The target is a secreted protein from Pseudomonadota, and the sequence shown may be one domain of it. The binder is a minibinder of 81 residues.

Target sequence: MIRLAHILVMAVVTSATSSIAERSQSPARLNTPDVCPDQPPEPEWMREMGPRDAHKRLLIQQIYRAESMQRIVEAQSCECATRYPPWDAAEAEYRDRYATGEYWDIVEATSESRRLANELRKIAKPICEAAGNW

Starting binder sequence: NEYMRRFLEEVQRILAELRRMPDSEEKEDVIELAESAIDMFHYNFIGGGNDFDFDDDDDDEEFLESMLEFVERHFEELKNQ

Predicted complex (target, then binder):
Amino acid sequence: MIRLAHILVMAVVTSATSSIAERSQSPARLNTPDVCPDQPPEPEWMREMGPRDAHKRLLIQQIYRAESMQRIVEAQSCECATRYPPWDAAEAEYRDRYATGEYWDIVEATSESRRLANELRKIAKPICEAAGNW
Amino acid sequence: NEYMRRFLEEVQRILAELRRMPDSEEKEDVIELAESAIDMFHYNFIGGGNDFDFDDDDDDEEFLESMLEFVERHFEELKNQ
């Protein structure tokens, strides 16, 4: 499934360059491509990290996700700018707290950030669904 | 779950292919990447508490897909050197 899903994602990206331009796809959350279309992309330097840095990239992704969920909960609001902040804060938190960590410390931090984000999501998701931004 | 099992199968298949390739520092880097993806999977999803929730599954799927995308991209780059 993952290899097939990756092939399908690659084929959908290829087909999507021809299909997405033509129409909005409806209705399942996974098929709502224009929810928050101005969200900042993952920084290029993270996408281009070398293979030995994969655990670091994953940690920064989970820090960002946890910060997104935290902002929604604190604001009790899910505007797109609240849900999708600039990446600068997640990059700074990684740099300040984790960048000198050992491999397994970073793996553990990734799991801790993911668990925090998942717990906050239980509160944030209904807020964002009510706003149409999930 | 089926998505998690397929993730492990794909990464383990890539590891097996890597082990059959000529030795190089680049090969060892990609092996380390694939092993790190397995470590992340085990640490986050093994232990009984982290099943996918269909209402919340897109973030867990994105986590696994981010790992697999990185593994596959570097593996393809290695094969095309």
């Amino acid at each position: 499934m993952i290899r097939l899903a990756h092939i399908l994602v690659m084929a959908v990206v290829t087909s999507a360059t021809s299909s997405i331009a033509e129409r909005s796809q409806s209705p399942a959350r996974l098929n709502t491509p224009d929810v928050c279309p101005d969200q900042p992309p993952e920084p290029e330097w993270m996408r281009e990290m070398g293979p030995r840095d994969a655990h670091k990239r994953l940690l920064i992704q989970q820090i960002y996700r946890a910060e997104s969920m935290q902002r929604i909960v604190e604001a009790q609001s899910c505007e797109c700018a609240t849900r999708y902040p600039p990446w600068d804060a997640a990059e700074a938190e990684y740099r300040d707290r984790y960048a000198t960590g050992e491999y397994w410390d970073i793996v553990e931090a990734t799991s801790e950030s993911r668990r925090l984000a998942n717990e906050l999501r239980k509160i944030a998701k209904p807020i964002c669904e009510a706003a149409g931004n999930w | 779950n089926e998505y998690m099992r397929r993730f492990l199968e794909e990464v383990q298949r890539i590891l097996a292919e890597l082990r059959r390739m000529p030795d190089s520092e680049e090969k060892e880097d990609v092996i380390e990447l694939a092993e790190s993806a397995i470590d992340m999977f085990h640490y986050n999803f093994i232990g009984g508490g982290n099943d996918f929730d269909f209402d919340d599954d897109d973030d867990d799927e994105e986590f696994l897909e981010s790992m697999l995308e990185f593994v596959e991209r570097h593996f393809e780059e290695l094969k095309n050197q």

Nobody has measured binding for any of these proteins; the structures and the effects described are all computed by a structure prediction model.

## Variant 1: Glu61Leu/Leu68Phe

Both mutations lie in the binder's third helix. In the starting design, which is the first current lead, neither Glu61 nor Leu68 has a steady contact with the target. The first mutation replaces a charged side chain with a greasy one, and the second swaps an aliphatic side chain for an aromatic ring.

The pair is predicted to be tolerated, with no real change in affinity, so the starting design remains the current lead. Phe68 now packs against the target's Leu4, while Leu61 still finds no steady partner. The pose shifts, and the binder's Asp59 no longer packs on target Arg121. One new hydrophobic contact at the edge probably adds little when a contact elsewhere is lost.

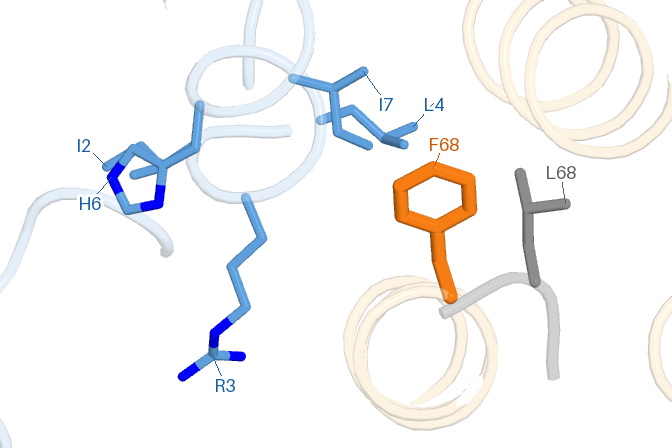
Close-up of Leu68Phe near target residues Ile2, Leu4 and Ile7, with the old side chain in gray, the new one in orange and the target's residues in blue. Here and below, any dashes link polar atoms that lie close in one sampled model; a bond that most other predictions lack is treated as absent in the text.

## Variant 2: Glu32Phe/Asp58Glu/Phe70Ile

Glu32, in the binder's second helix, packs on the target's Arg52 and forms a salt bridge with it. In the third helix, Asp58 only grazes target Arg121, and Phe70 packs on target Met49, Gly50, Ala54 and Arg57.

Predicted affinity increases, and all three mutations are carried forward in a new current lead. Phe32 gives up the salt bridge but packs on both Arg52 and Tyr103 of the target. Glu58 forms a salt bridge with Arg121, and Ile70 packs on Arg57 and Leu58. There are losses too: binder Asp56 drops its backbone hydrogen bond to Arg121 and its salt bridge with Lys125, and Phe63 leaves Leu58. A likely contribution is the aromatic ring at 32 meeting Tyr103, though the three mutations are not separated.

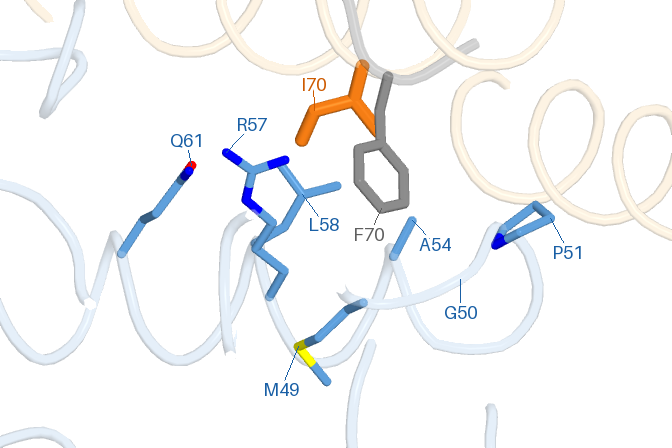
Close-up of Phe70Ile beside target residues Met49, Ala54, Arg57 and Leu58.

## Variant 3: Ser36Ile/Glu62Gln/Glu69Gln

Ser36, on the second helix, hydrogen-bonds to the target's Tyr103 and packs on it. On the third helix, Glu62 lightly touches target Arg29 and Leu30, and Glu69 has no steady contact.

These changes are expected to be harmless but not helpful, and the current lead stays as it was. Ile36 loses the hydrogen bond yet packs on target Arg52, Ala54, His55 and Tyr103. Gln62 packs on Leu30 and Asn31, and Gln69 remains without a partner. Binder Phe32 no longer packs on Tyr103, while Asp51 now packs on Arg115. The wider hydrophobic contact of isoleucine may offset the lost polar one.

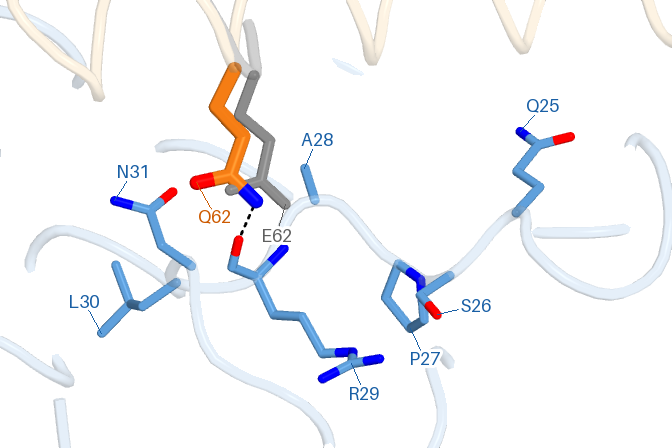
Close-up of Glu62Gln near target residues Arg29, Leu30 and Asn31.

## Variant 4: Glu58Arg/Asp60Glu/Phe63Ile

All three positions are in the third helix. Glu58 forms a salt bridge with target Arg121. Asp60 forms one with Arg114 and hydrogen-bonds to Asn118, while Phe63 packs on Gln62, Thr110 and Arg114.

Predicted affinity is essentially unchanged, so none of the mutations is kept. Arg58 has no steady contact. Glu60 takes on more, with salt bridges to target Arg65 and Arg114 and a hydrogen bond to Gln62; Ile63 is left packing only on Gln61. As the pose shifts, binder Asp57 and Asp59 form salt bridges with target Arg65 and Arg83, while Ser36 loses its hydrogen bond to Tyr103 and Asn44 its hydrogen bond to Arg114. The new acidic contacts plausibly balance the losses.

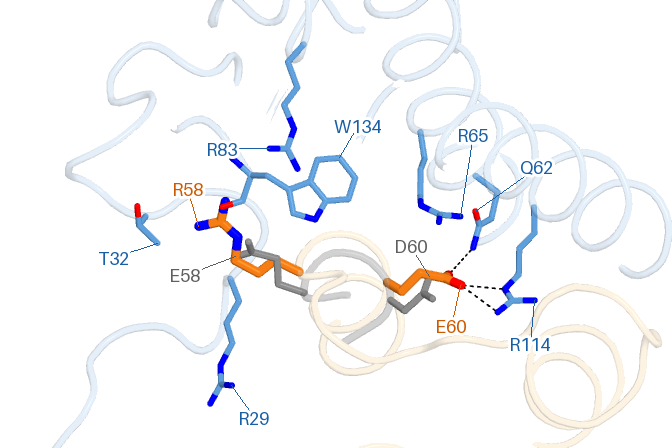
Close-up of Glu58Arg and Asp60Glu near target residues Gln62, Arg65 and Arg114, with the old binder laid onto the new pose.

## Variant 5: Leu33Ile/Asn44Leu/Glu58Lys

Two of these positions are on the second helix: Leu33 packs on the target's Pro51, and Asn44 hydrogen-bonds to Ser111 and Arg114 while packing on both. Glu58, on the third helix, forms its salt bridge with target Arg121.

The combination is predicted to be severely damaging, and the current lead is retained. The model no longer settles on a reliable placement for the binder, so there are no new contacts to interpret. Lysine at 58 puts a positive charge where a negative one had faced Arg121, which is a plausible part of the problem, but the blame cannot be divided among the three.

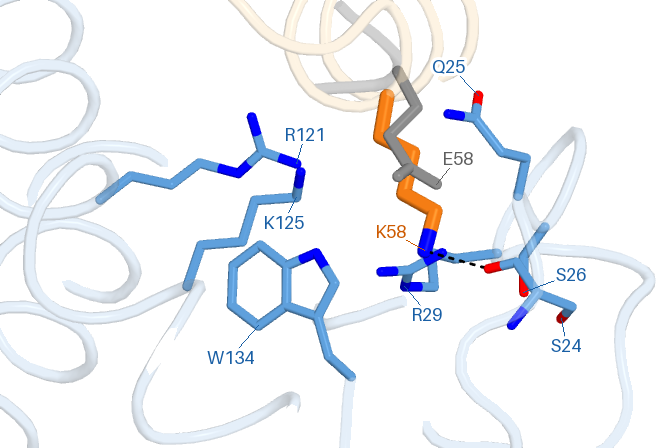
Close-up of Glu58Lys near target residues Arg29, Arg121 and Lys125.

## Variant 6: Asp59Glu/Glu65Asp

This pair moves one acid outward by a methylene group and draws another in. Asp59, on the third helix, packs on target Arg65 and Arg121 and forms salt bridges with both. Glu65, further along the same helix, packs on target Arg29 and pairs with its charge.

The pair is predicted to improve binding, and both mutations enter the current lead. Glu59 now forms salt bridges with target Arg65 and Arg114, hydrogen-bonds to Asn118, and packs on Arg65, Asn118 and Arg121. Asp65 loses touch with Arg29. Binder Asp56 meanwhile packs on Arg121 and forms a salt bridge with it. The longer acid at 59 probably reaches more of this basic, polar patch, although its effect is not isolated from that of Asp65.

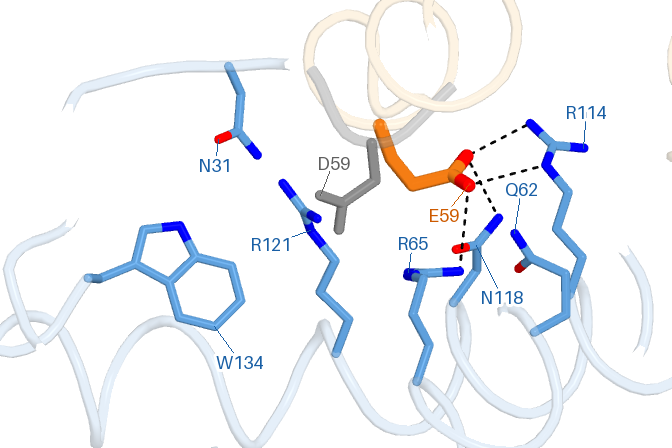
Close-up of Asp59Glu near target residues Arg65, Arg114, Asn118 and Arg121.

## Variant 7: Ser36Gly/Glu59Gly/Glu62Gln

Ser36 has its hydrogen bond and packing with target Tyr103. Glu59 holds the contacts with Arg65, Arg114, Asn118 and Arg121 just described, and Glu62 lightly touches Arg121. Two of the mutations remove a side chain altogether.

Even so, the variant is predicted to be tolerated, with affinity about level; the current lead does not change. Gly36 and Gly59 only graze their former partners, and Gln62 has no steady contact. Binder Asp39 also stops packing on Tyr103. In the shifted pose, Asn44 packs on target Arg114 and Asp60 hydrogen-bonds to Asn118. These gains look modest beside the losses, so the contacts do not fully explain the result.

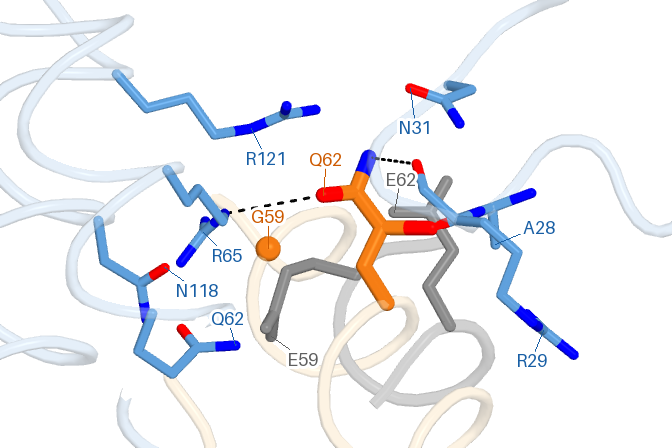
Close-up of Glu59Gly and Glu62Gln near target residues Arg65, Asn118 and Arg121.

## Variant 8: Met40Ile/Glu61Arg

Met40, in the second helix, packs on target His55, Leu58, Val107 and Thr110. Glu61, in the third, has no steady contact.

Together the mutations are predicted to impair binding, and the current lead stands. Ile40 keeps His55 and Val107 but not Leu58 or Thr110, and Arg61 finds no partner. The pose shifts: binder Asp56 loses Arg121 and Glu59 loses its salt bridge with Arg114, while Asp57 pairs with Arg121 and Asp60 hydrogen-bonds to Asn118. The contacts do not show which mutation is responsible.

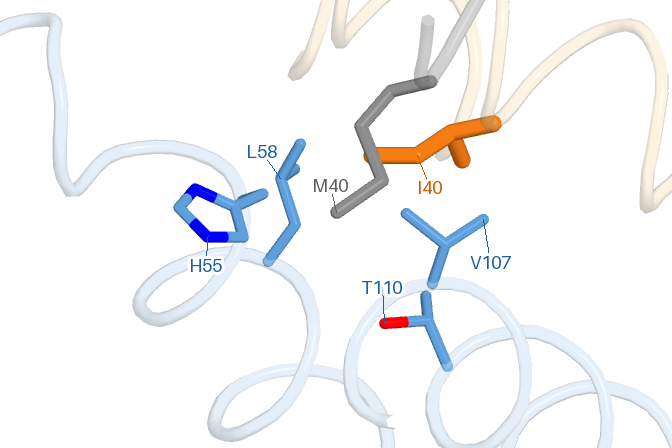
Close-up of Met40Ile beside target residues His55, Leu58, Val107 and Thr110.

## Variant 9: Ser36Glu/Glu62Asn

At position 36 a small polar side chain that hydrogen-bonds to target Tyr103 and packs on it becomes a larger, charged one. At 62, a glutamate that barely meets Arg121 becomes asparagine.

The change is predicted to be very harmful, and neither mutation is adopted. Yet Glu36 gains contacts: it packs on target Ala54, His55 and Tyr103, and its side chain hydrogen-bonds to both the backbone and the side chain of His55. Asn62 touches Arg29, Leu30 and Asn31 only lightly. Binder Asp39 stops packing on Tyr103, and Glu59 loses Arg114 and its hydrogen bond to Asn118. One inference is that a negative charge is costly beside Ala54 and Tyr103, even with new hydrogen bonds.

## Variant 10: Met40Ile/Asp56Thr

Met40 again starts from its packing on target His55, Leu58, Val107 and Thr110. Asp56, in the loop before the third helix, packs on target Arg121 and forms a salt bridge with it.

Predicted affinity decreases sharply, leaving the current lead in place. Ile40 retains only His55 and Val107, and Thr56 has no steady contact. Binder Glu59 swings its salt bridge to Arg121, giving up Arg114 and Asn118. Loss of the negative charge at 56 may weaken the hold on the target's basic surface, but Met40Ile is present too.

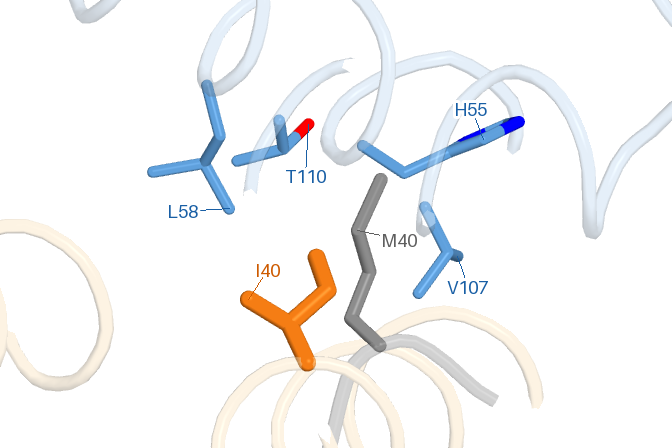
Close-up of Met40Ile with target residues His55, Leu58, Val107 and Thr110, in the variant that also carries Asp56Thr.

## Variant 11: Glu28Asp/Asp56Glu/Glu72Tyr

Glu28, on the second helix, barely reaches target Arg52. Asp56 has its packing and salt bridge with Arg121, and Glu72, on the third helix, has no steady contact. The first two mutations keep the negative charge and alter only its reach.

This variant is expected to reduce affinity, and the current lead is unchanged. Asp28 still only brushes Arg52, Tyr72 finds nothing steady, and Glu56 loses Arg121. Binder Glu58 also loses Arg121, and Glu59 loses its salt bridge with Arg114 and its hydrogen bond to Asn118, while Asp57 pairs with Arg121 and Asn44 gains contacts with Arg114. Charge alone may not suffice at 56; side-chain length seems to matter as well.

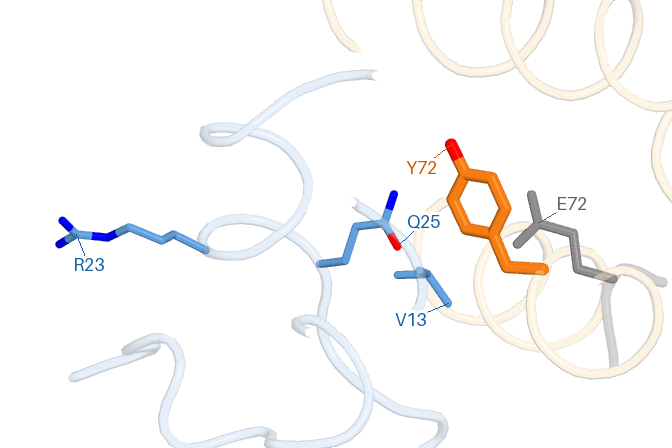
Close-up of Glu72Tyr near target residues Val13, Arg23 and Gln25.

## Variant 12: Glu28Asn/Glu58Arg/Glu59Thr

Three acids are replaced at once. Glu28 barely touches target Arg52. Glu58 forms salt bridges with Arg121 and Lys125, and Glu59 has its salt bridges to Arg65 and Arg114, its hydrogen bond to Asn118 and its packing nearby.

The combination is predicted to be damaging and is not carried forward. Asn28 still barely touches Arg52, Arg58 has no steady contact, and Thr59 packs only on Arg121. Binder Asp56 no longer packs on Arg121. Stripping two neighboring negative charges from a strongly basic patch is a likely reason.

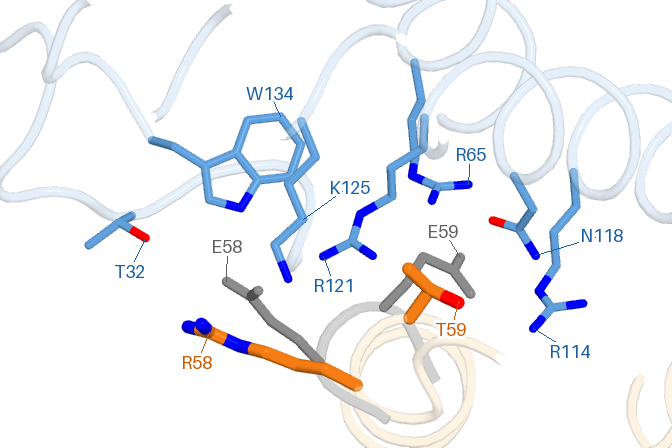
Close-up of Glu58Arg and Glu59Thr near target residues Arg65, Arg114, Arg121 and Lys125.

## Variant 13: Phe32Val/Met40Ile/Glu69Asn

In the second helix, Phe32 packs on target Arg52, His55 and Tyr103, and Met40 on His55, Leu58, Val107 and Thr110. Glu69, in the third, lacks a steady contact.

The variant is predicted to be harmless, with affinity near that of the current lead, which is kept. Val32 packs only on Arg52, Ile40 only on His55 and Val107, and Asn69 on nothing steady. The pose shifts slightly in ways the contacts do not explain. Both new core side chains remain hydrophobic, which may be why the smaller contact area is accepted.

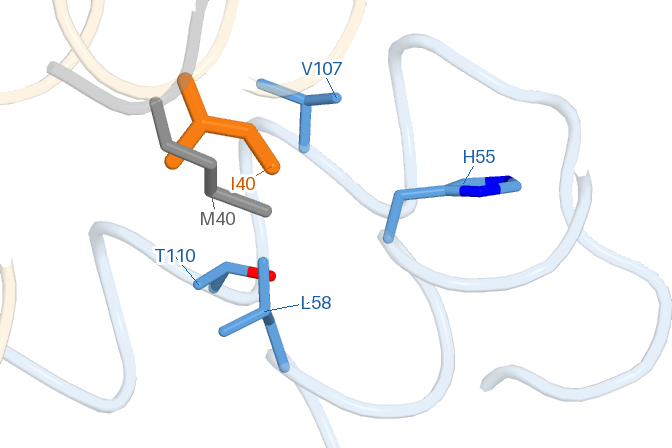
Close-up of Met40Ile with target residues His55, Leu58, Val107 and Thr110, in the variant that also carries Phe32Val.

## Variant 14: Glu58Asp/Glu62Arg/Ser66Glu

All three mutations sit on the third helix. Glu58 pairs with target Arg121 and Lys125, Glu62 barely touches Arg121, and Ser66 hydrogen-bonds to Gln61.

Predicted affinity holds steady, and the current lead remains. Asp58 only grazes Arg121, and Arg62 has no steady contact. Glu66 keeps the hydrogen bond to Gln61 and packs on it, but lies close to the like charge of target Glu42. Binder Glu59 loses its contacts with Asn118. The extra contact with Gln61 may help to compensate.

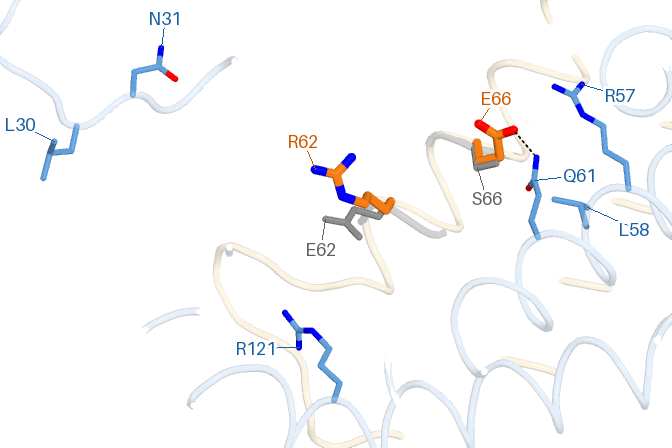
Close-up of Glu62Arg and Ser66Glu near target residues Leu58, Gln61 and Arg121.

## Variant 15: Phe54Met/Glu59Arg

Phe54, in the loop before the third helix, has no steady target contact. Glu59 sits among target Arg65, Arg114, Asn118 and Arg121, with salt bridges to the first two.

The pair is predicted to impair binding, so the current lead is retained. Met54 still makes no steady contact. Arg59 packs on Asn118 and Arg121 but has lost both salt bridges, and binder Asp56 stops packing on Arg121, though Asn44 now packs on Arg114. A positive charge set among several arginines is probably unfavorable.

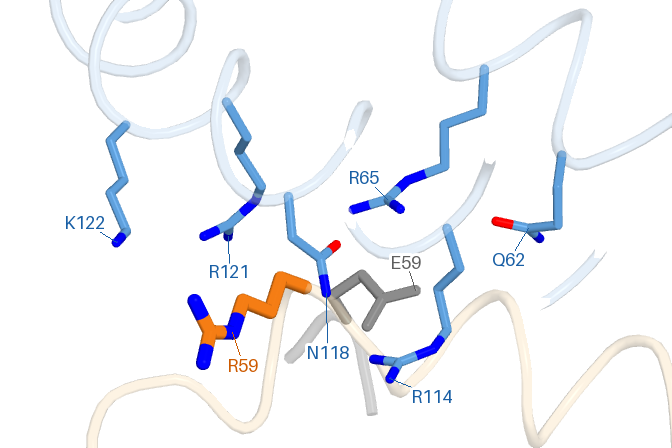
Close-up of Glu59Arg near target residues Arg65, Arg114, Asn118 and Arg121.

## Variant 16: Leu33Tyr/Glu69Gln/His74Arg

Leu33, on the second helix, packs on the target's Pro51. His74, near the end of the third, packs on Gly50 and Pro51, so the two meet the same small region. Glu69 has no steady contact.

A large loss of affinity is predicted, and the current lead stays. The model again finds no dependable placement, so the new side chains cannot be assigned contacts. Tyrosine is bulkier than leucine and arginine bulkier than histidine, so crowding near Pro51 is possible, but the variant does not separate them.

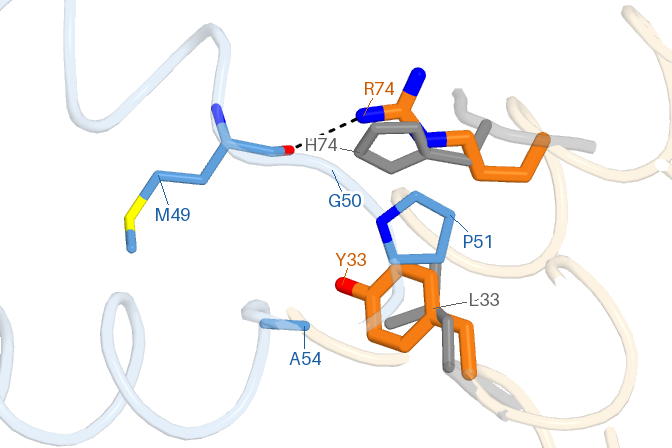
Close-up of Leu33Tyr and His74Arg near target residues Met49, Gly50 and Pro51.

## Variant 17: Asp29Ala/Asn44Ser/Asp60Glu

Asp29, at the start of the second helix, packs on target Pro51 and Arg52 and forms a salt bridge with Arg52. Asn44 hydrogen-bonds to Ser111 and Arg114, and Asp60 forms a salt bridge with Arg114.

The three together are predicted to be harmful, and none is kept. Ala29 still packs on Pro51 and Arg52 without the charge pairing, which binder Glu25 takes up instead. Ser44 only grazes Ser111 and Arg114, while Glu60 preserves its salt bridge. Glu59 loses Arg114 and its hydrogen bond to Asn118. The shorter serine probably holds less well than asparagine, though it is not tested alone.

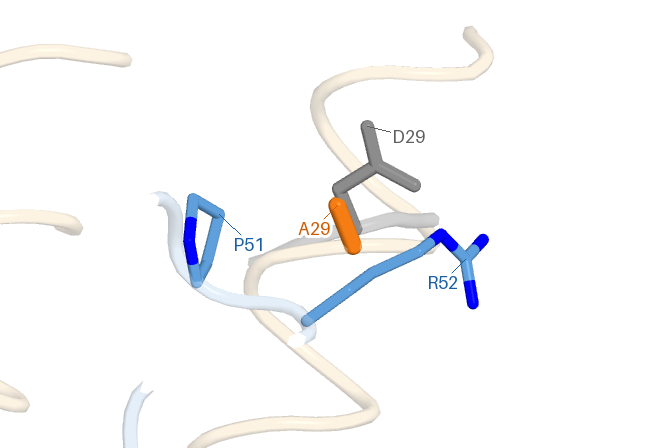
Close-up of Asp29Ala beside target residues Pro51 and Arg52.

## Variant 18: Asn44Val/Asp56Leu/Ser66Thr

Each mutation affects a polar contact: Asn44 with target Ser111 and Arg114, Asp56 with Arg121, and Ser66 with Gln61.

Predicted affinity decreases, and the current lead is unchanged. Val44 packs on Ser111 and Arg114 but cannot hydrogen-bond through its side chain. Leu56 has no steady contact, and Thr66 only brushes Leu58 and Gln61. Binder Glu59 turns to Arg121, losing Arg114 and Asn118. Hydrophobic side chains likely suit this charged, polar edge poorly.

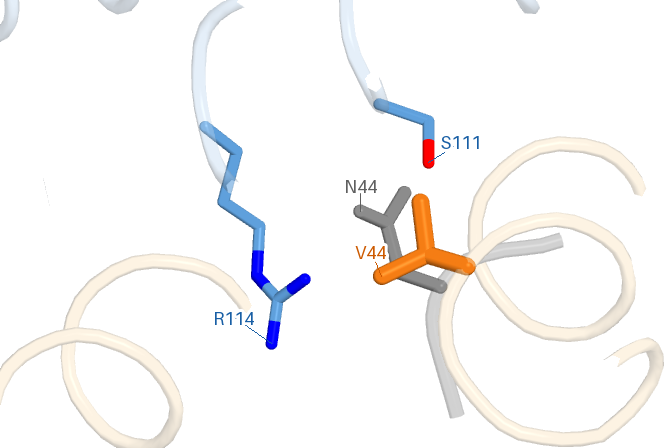
Close-up of Asn44Val beside target residues Ser111 and Arg114.

## Variant 19: Phe32Ala/His74Glu

Phe32 packs on target Arg52, His55 and Tyr103, and His74 on Gly50 and Pro51. One mutation trims a ring to a methyl group; the other introduces a negative charge.

The pair is predicted to be strongly damaging, and the current lead is kept. Ala32 touches only Arg52, and Glu74 only Pro51. In the shifted pose, binder Glu59 pairs with Arg121 instead of Arg114 and leaves Asn118. Much hydrophobic surface is lost at 32, a plausible cause, but the share due to His74Glu is unknown.

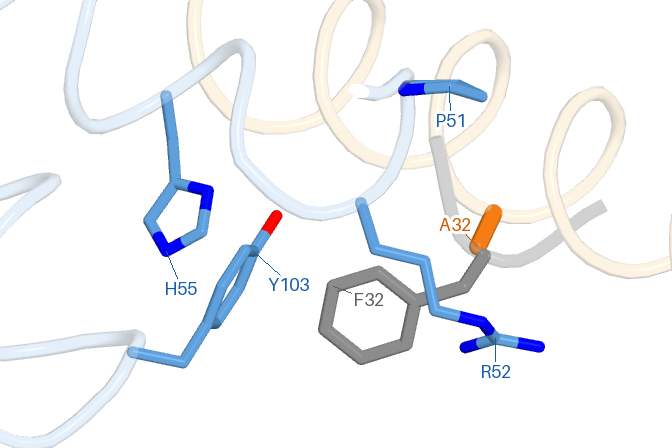
Close-up of Phe32Ala beside target residues Arg52, His55 and Tyr103.

The best design overall is therefore the lead set by Asp59Glu/Glu65Asp, which also carries Glu32Phe, Asp58Glu and Phe70Ile. Its predicted affinity is far above that of the starting design.

Final binder sequence: NEYMRRFLEEVQRILAELRRMPDSEEKEDVIFLAESAIDMFHYNFIGGGNDFDFDDDEEDEEFLDSMLEIVERHFEELKNQ

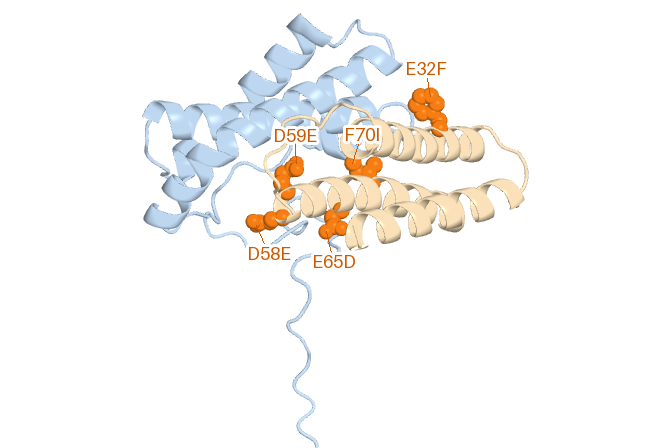
The whole final complex, with the target in pale blue, the binder in pale orange and the side chains that differ from the start as orange spheres.

## What this target wants from a binder

The predictions favor a binder with a hydrophobic second helix and an acidic start to its third. On the second helix, Phe32 meets target Arg52, His55 and Tyr103; valine is tolerated there in company, while alanine appears only in a strongly damaging pair. Leu33 packs on Pro51, and both variants that change it lose a reliable pose, though never by that mutation alone. Position 36 accepts serine, isoleucine or glycine, whereas glutamate is best avoided. Met40 fills a pocket-facing role beside His55, Leu58, Val107 and Thr110, but isoleucine gives mixed results. Asn44 suits Ser111 and Arg114; leucine, serine and valine occur only in losing combinations.

Against the target's Arg65, Arg114, Arg121 and Lys125, the predictions favor negative charge. Aspartate looks best at 56, since threonine, glutamate and leucine all accompany losses. Glutamate serves well at 58 and 59. Either position can be weakened in some combinations, but replacing both together, or placing arginine at 59, is unfavorable. Asp60 pairs with Arg114, and glutamate can keep that contact.

Near the end of the third helix, Ile70 comes with an improvement, and His74 is best left alone, as arginine and glutamate both appear in strongly damaging variants. Positions 61 and 69, which lack steady contacts in the final design, offer little evident gain. Because most mutations were combined, these preferences are leads for single-mutation tests, not settled rules.